The target is the DUF4351 domain-containing protein from Oceanospirillales.

Target sequence: MAGLAERLRTEGIQQGMQQGMQQGMQQGMQQGMQQGMQQGRQHEAQNMLRKLLMLKFGELPSWADTQIEAASIEQLENWMEGILSANTLEALIEPIQ

Starting minibinder sequence: DAAIAALLFNPEFRKSLSPEVLEKLIKFVKAEEDGDVTIDTLLEVLEALLNQMIDIMRNGGDDDDDDDDDDIINNLYDLIKFFFDIIKKKQ

Backbone model:
């Protein structure tokens, strides 16, 4: 019986880990330690929030991408906390225009 | 099915889980064995998984084990997707 852990290890985790680690380490070293680490944290939060929102709401409109790109790490995390309770994307992320 | 129960027998998998996630996964496994999985049980697991993911993102980046945190976050995402898929099938 193939378990979820076995599938996660062979199909998703190894590929995502290998590519993410190589690209993150190379870009961080090239751009400088402190700037790369701060930008990397925000970029990862944005990417994870997009993935979670797409799981629940489907493809994101351009106004949502604009909001996610402008958001602080704290706001991104607060939106993640609200995903399960929000009935619509607009209820969770207030559109600007 | 028994996929989550099998994961819970793996000590390294269990160690990677917050106490809240472990509690909710055990509750889910018992409900699955009894044939009594509800939407509320599934949402409780999802909430615990999201809370752990957010906690790691808030507290990560301070030590040499950042790659391990990324692995845990990716594992949590895959579990979140798994439980979302179950909820979609029940609707």

Every structure and every effect on binding described here is computed, not measured.

What does L50I/G61P/K81D do to the starting binder?

Result: Predicted affinity rises, and this becomes the working design. On binder helix 4, L50 lay against target L52 and L84, whereas the β-branched I50 meets I83 and L84. Loop position 61 has no lasting target contact, and position 81 on helix 5 stays against target L55 despite its reversed charge. The pose also shifts, and binder D70 no longer sits near the like-charged target E44. Less repulsion may help, but no single substitution can take the credit.

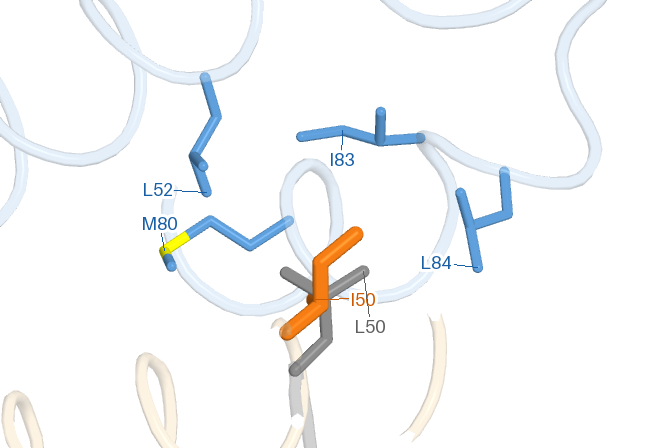
L50I, with the old side chain in gray, the new one in orange, and target L52, M80, I83 and L84 in blue. The close-ups each come from a single predicted structure, whose polar contacts are dashed; the text counts only contacts that most of the models share.

How does the binder fare with F84M/K88R, both on helix 5?

Result: It is a far poorer predicted binder. The ring of F84 rested against target L55, K56 and L84, while M84 only grazes L84. K88 donated a hydrogen bond to the backbone of target L55, but R88 merely brushes L55 and K56. A flexible methionine may be a poor replacement for a broad, rigid ring, though the two substitutions are not separated here.

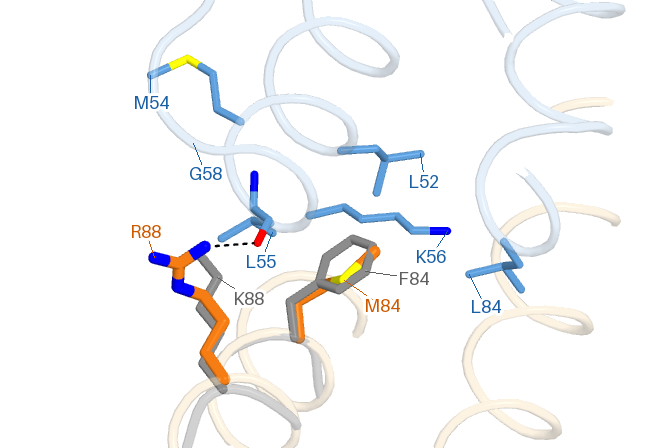
F84M/K88R near target L55, K56 and L84, with the old binder laid onto the new pose.

What happens with M57V/R58W/D81T/K88R?

Result: The predicted loss is large. On binder helix 4, the shorter V57 gives up methionine's reach to target E77 and M80. W58 spreads over target A45, I73, L76, E77 and M80 and hydrogen-bonds to the I73 backbone, but cannot replace arginine's salt bridges to target E77 and E81. Binder T81 and R88 preserve the contacts with target L55. The added tryptophan surface apparently fails to make up for what is lost, perhaps chiefly the charge pairing.

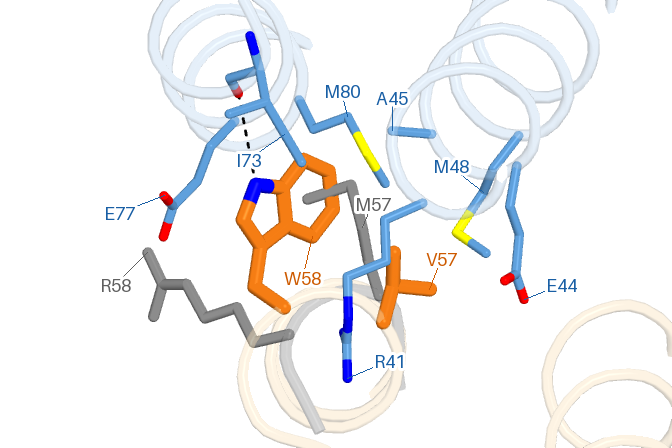
R58W and M57V among target E44, A45, M48, I73, E77 and M80.

What is the effect of M53F/D81N?

Result: The pair is predicted to be strongly deleterious. M53, on binder helix 4, touched target M48, and the bulkier F53 also reaches E44, A45 and M80. Meanwhile helix 5 loosens: binder N81 only skims target L55, I80 leaves that residue, and F84 loses target L84. One reading is that the ring makes room for itself at the neighboring helix's expense, although D81N may contribute.

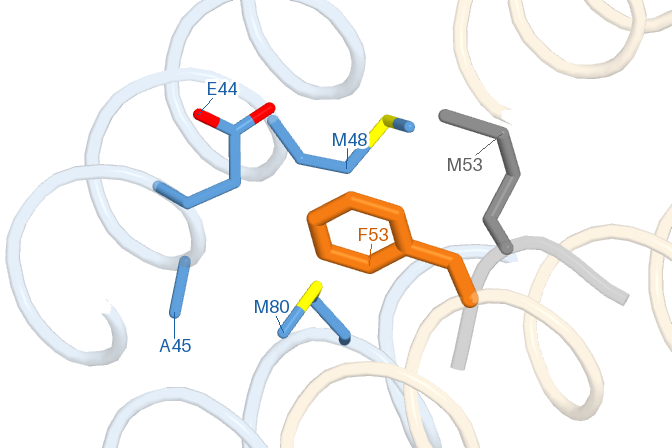
M53F beside target E44, A45, M48 and M80.

What comes of I54L/M57L on helix 4?

Result: This is a better predicted binder, and both leucines are carried into the working design. L54 keeps isoleucine's contacts with target M80 and E81 and adds E77. L57 retains target A45, M48 and E77 while trading M80 for E44. Both positions remain hydrophobic, so the gain probably reflects shape. Glutamates have nonpolar carbons below their charged tips, and a leucine can lie along these.

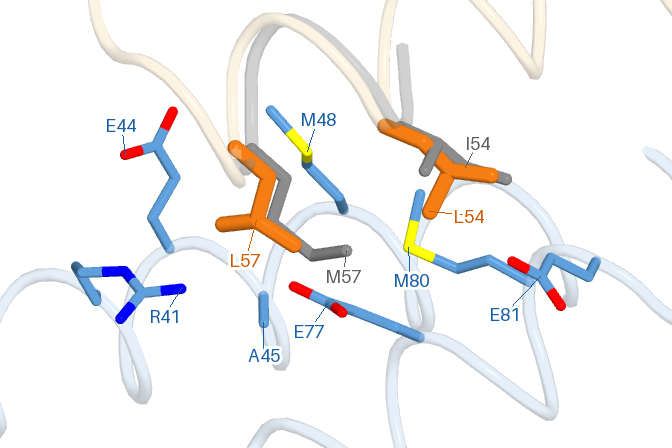
M57L and I54L with target E44, A45, M48, E77, M80 and E81.

How does D40P/D63F/D71A/Y77F compare with the working design?

Result: The set is predicted to be advantageous and becomes the new working design. Only position 77, on binder helix 5, makes steady contact. Y77 leaned on target K51 alone, whereas F77 also meets M48 and L52, and binder L57 lets go of M48. Dropping the hydroxyl plausibly lets the ring settle into this nonpolar patch. The other substitutions remove negative charges from helix 4, a loop and helix 5, and may share in the gain.

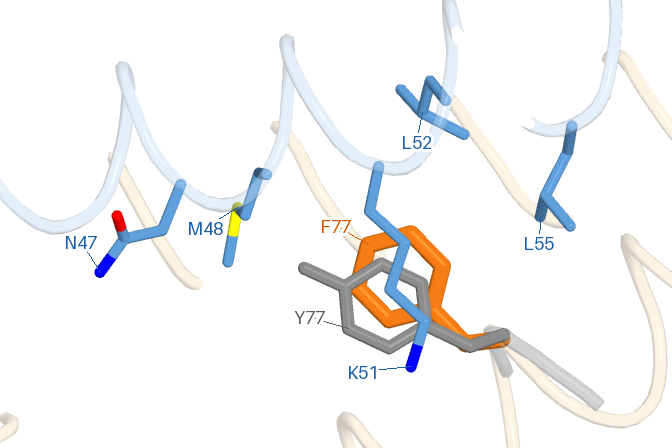
Y77F next to target N47, M48, K51, L52 and L55.

What does E33A/T41Q/F77T/F83L change?

Result: Predicted affinity falls, so the substitutions are dropped. Binder positions 33, 41 and 83 have no persistent target contact before or after. The small, polar T77 only brushes target K51 and L55, where the ring covered M48, K51 and L52. Binder K88 also loses its hydrogen bond to the target backbone. The missing ring is the likeliest cause, though it is not isolated.

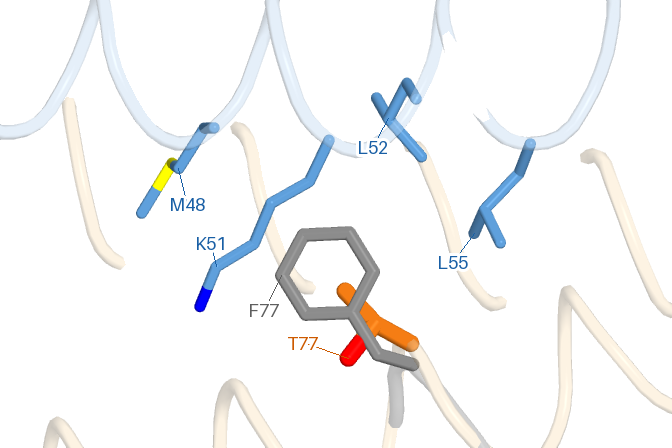
F77T facing target M48, K51, L52 and L55.

And F28I/A31L, on helix 3?

Result: The design is a poorer predicted binder. Neither position engages the target steadily in either version. At the interface, binder L57 gains target M48 and M80 and loses E77, which does not clearly explain the outcome. Changing side-chain sizes on helix 3 might alter how the binder's own helices fit together.

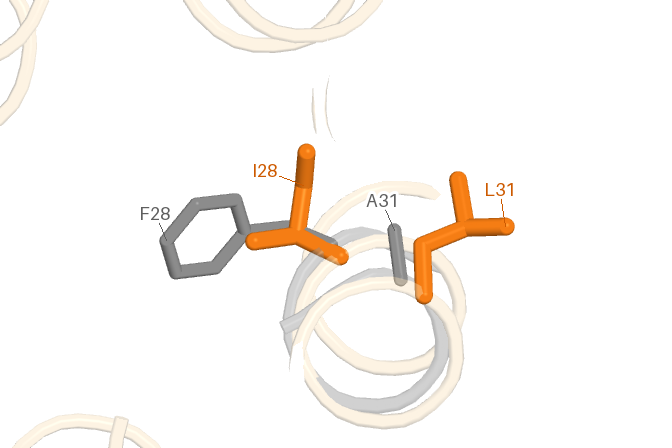
F28I/A31L, with no target residue close enough to be drawn.

Where does L46R/F77L/D81N leave the binder?

Result: Predicted affinity falls sharply. R46 on helix 4 still lies against target L84, but brings a charge to a hydrophobic contact. L77 holds target K51 and L52 without reaching M48, and N81 stays on target L55. Elsewhere, binder F84 loses target L84, K88 loses its backbone hydrogen bond, and D70 again approaches the like-charged target E44. The loss may be the sum of these scattered changes.

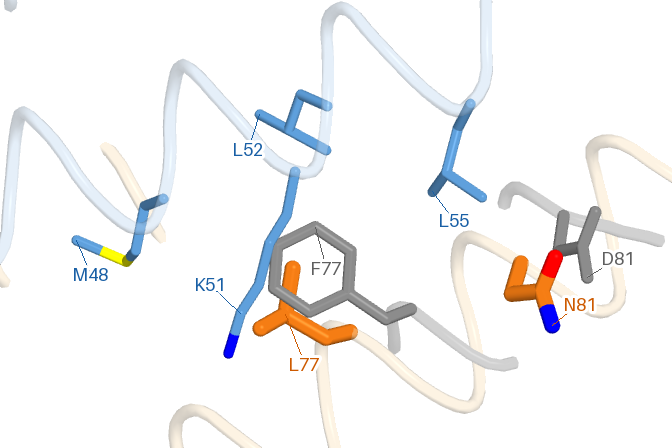
F77L and D81N alongside target M48, K51, L52 and L55.

What follows from I50Q/M53Q/L54Y/F63Y?

Result: The combination is predicted to be severely damaging. The binder can no longer be placed reliably on the target, so its new contacts are unknown. Previously I50 met target L84, M53 met target M48, and L54 met target E77, M80 and E81, while loop residue F63 had no steady partner. Putting polar glutamines and a bulky tyrosine along helix 4 probably spoils its hydrophobic face.

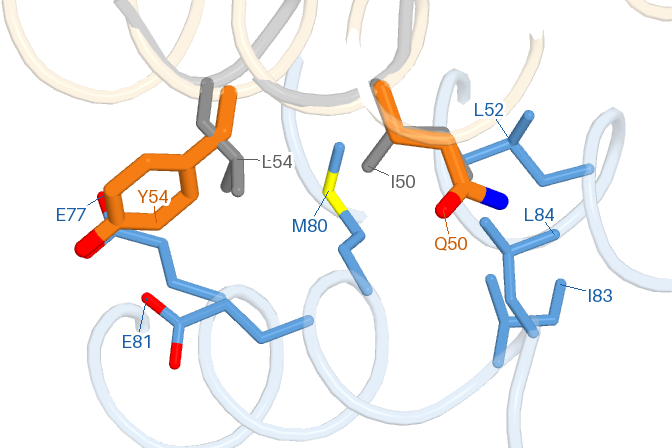
I50Q and L54Y laid onto the earlier design's pose, near target E77, M80, E81 and L84.

How does L43R/I50L/K88R turn out?

Result: It brings a predicted loss. On helix 4, L43 hardly reached target L84, while R43 rests on it and hydrogen-bonds to its backbone. L50 adds target L52 to the L84 contact, and R88 keeps the bond to the backbone of target L55. These contacts do not explain the outcome, and they show that touching more of the target need not improve a design.

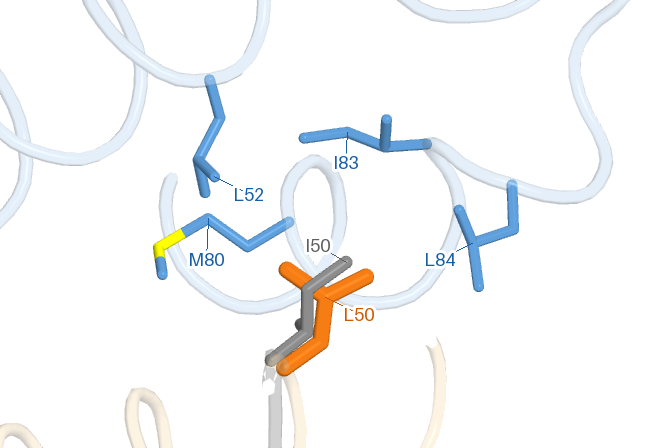
I50L with target L52, M80, I83 and L84.

What about the aromatic substitutions L54F/L57F/F77Y?

Result: They make a much poorer predicted binder. F54 loses target E81, and binder R58 loses its salt bridge to that same residue. F57 extends to target R41, M48 and I73, while the binder's own I73 comes away from M48. Y77 once more touches only target K51. The larger rings on helix 4 may displace useful neighbors, and the restored hydroxyl may add to the cost.

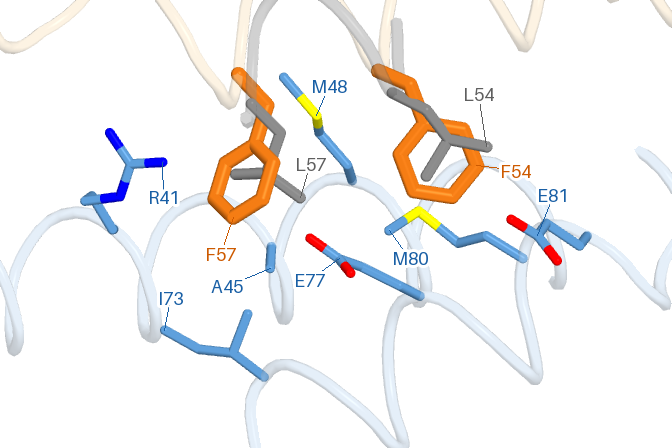
L57F and L54F among target R41, A45, M48, I73, E77, M80 and E81.

How does the binder respond to D68A/K88R?

Result: The pair is predicted to be neutral, and the working design stays as it is. Loop position 68 has no regular target contact. R88 bonds to the backbone of target L55 just as lysine did, and binder L57 gains a backbone hydrogen bond to target R41. Arginine thus seems acceptable at 88, which suggests that the earlier losses involving K88R owed more to the accompanying substitutions.

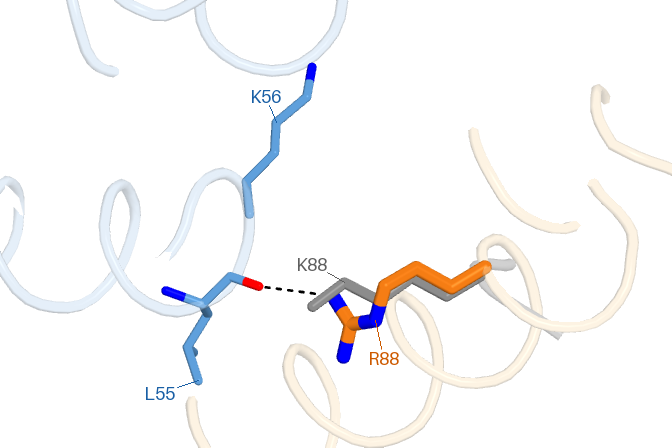
K88R beside target L55 and K56.

What do the loop substitutions D66P/D68A do?

Result: They are predicted to be tolerated, with little change either way, and are not carried forward. Neither position holds a contact with the target, and binder L57 again picks up the backbone hydrogen bond to target R41. This acidic loop appears able to lose some charge and accept a rigid proline without much consequence.

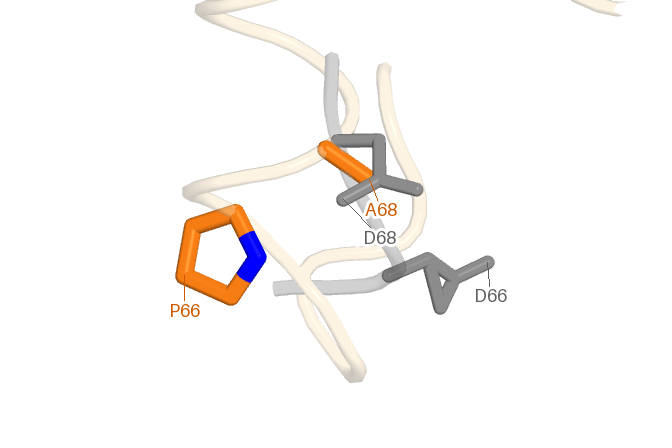
D66P/D68A, with the old binder laid onto the new pose and no target residue near enough to be drawn.

What is the outcome of I50L/R58E?

Result: Predicted affinity falls. L50 again touches target L52 as well as L84. At binder position 58, the salt bridges to target E77 and E81 vanish, and the new glutamate sits close to the negative E77. Charge repulsion is a natural explanation, but I50L has now appeared in two poorer designs and may bear part of the cost.

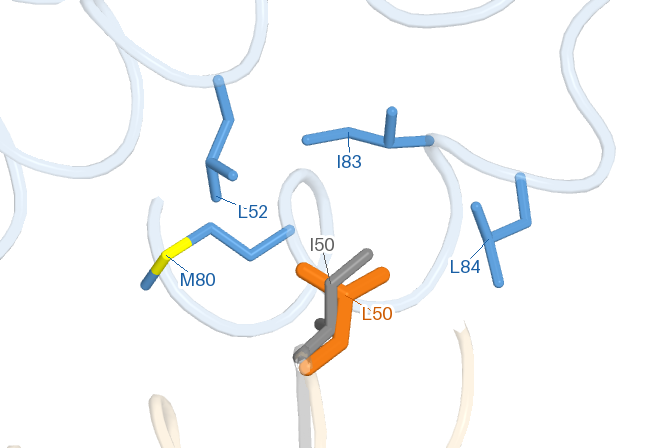
I50L near target L52, M80, I83 and L84.

How does a design with R58K/F77N perform?

Result: There is a large predicted loss, and no trustworthy bound arrangement emerges. Lysine keeps the positive charge with which R58 paired with target E77 and E81, but lacks arginine's broad, forked tip. Asparagine puts a small polar amide where F77 covered target M48, K51 and L52. That is the more drastic chemical change and the likelier cause, though lysine cannot be assumed harmless.

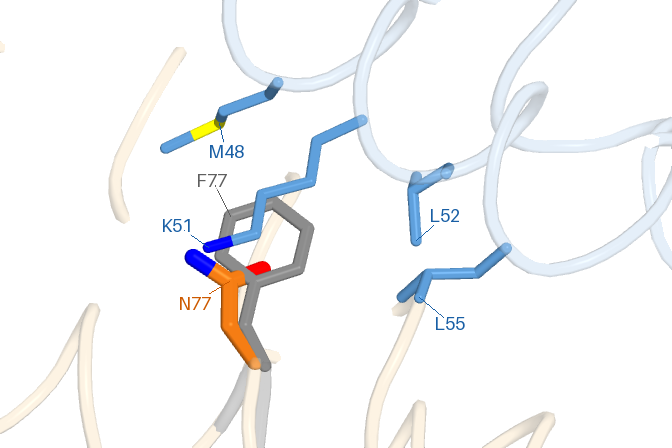
F77N laid onto the earlier design's pose, with target M48, K51, L52 and L55.

What happens when helix 4 carries I50F/L54Y/L57H?

Result: The substitutions are predicted to be highly deleterious, leaving the binder's position too uncertain to read contacts from. In the working design, these aliphatic side chains form a strip running from target L84 past M80 to A45. Each is replaced by a ring, and the tyrosine and histidine bring polar groups. The strip may simply become too bulky and too polar to fit.

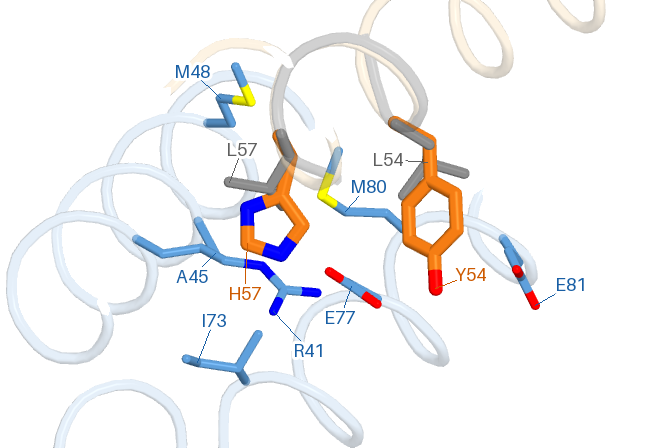
L57H and L54Y laid onto the earlier design's pose, near target A45, M48, E77, M80 and E81.

What does E47Q/M53S/L54Y bring?

Result: Predicted affinity falls steeply, and the modelled complex is again unreliable. On binder helix 4, E47 only grazed target L84. Serine is probably too short and polar to replace M53 against target M48, and tyrosine may crowd the place of L54 beside target E77, M80 and E81. Every design containing L54Y loses a dependable pose, which makes it suspect, although it never appears alone.

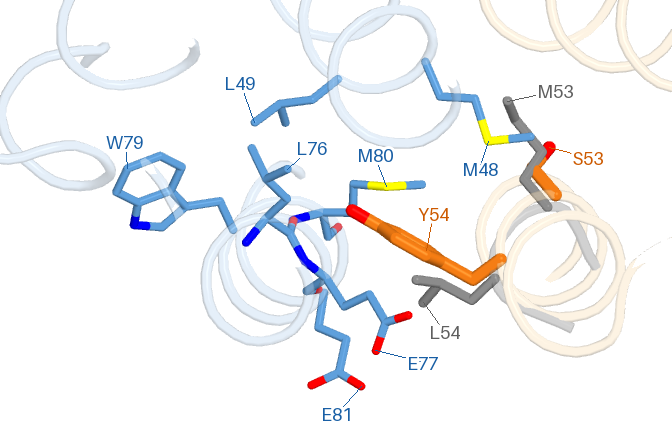
L54Y and M53S laid onto the earlier design's pose, with target M48, E77, M80 and E81.

The best predicted binder overall is the working design that combines L50I/G61P/K81D, I54L/M57L and D40P/D63F/D71A/Y77F. Its predicted gain over the starting design is large, and its interface is modelled with confidence.

Final sequence: DAAIAALLFNPEFRKSLSPEVLEKLIKFVKAEEDGDVTIPTLLEVLEALINQMLDILRNGPDFDDDDDDDAIINNLFDLIDFFFDIIKKKQ

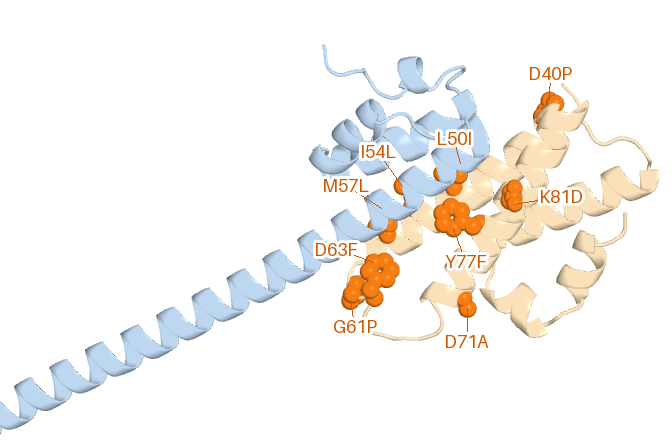
The whole final complex, with the target in pale blue, the binder in pale orange, and side chains that differ from the start as orange spheres.

Against this target, the predictions favor two largely hydrophobic binder helices with a positive residue at the end of each contact strip. On helix 4, they prefer medium-sized nonpolar side chains: L46 and I50 against target L84, M53 against target M48, L54 against target E77, M80 and E81, and L57 against target E44, A45 and E77. Binder R58 completes the strip by pairing with target E77 and E81, and every design that replaces it fares worse.

On helix 5, the predictions favor phenylalanine at 77, over target M48, K51 and L52, and at 84, over target L55, K56 and L84. Binder I73, I80 and D81 fill out this face, while lysine or arginine at 88 can donate a hydrogen bond to the backbone of target L55.

They disfavor rings or polar groups at binder positions 50, 53, 54 and 57, a negative charge at 58, smaller or more polar residues at 77, and loss of the ring at 84, although these lessons come from substitutions made in groups. Loop positions 66 and 68 appear permissive, but changes on helix 3 can lower predicted affinity without any steady contact with the target.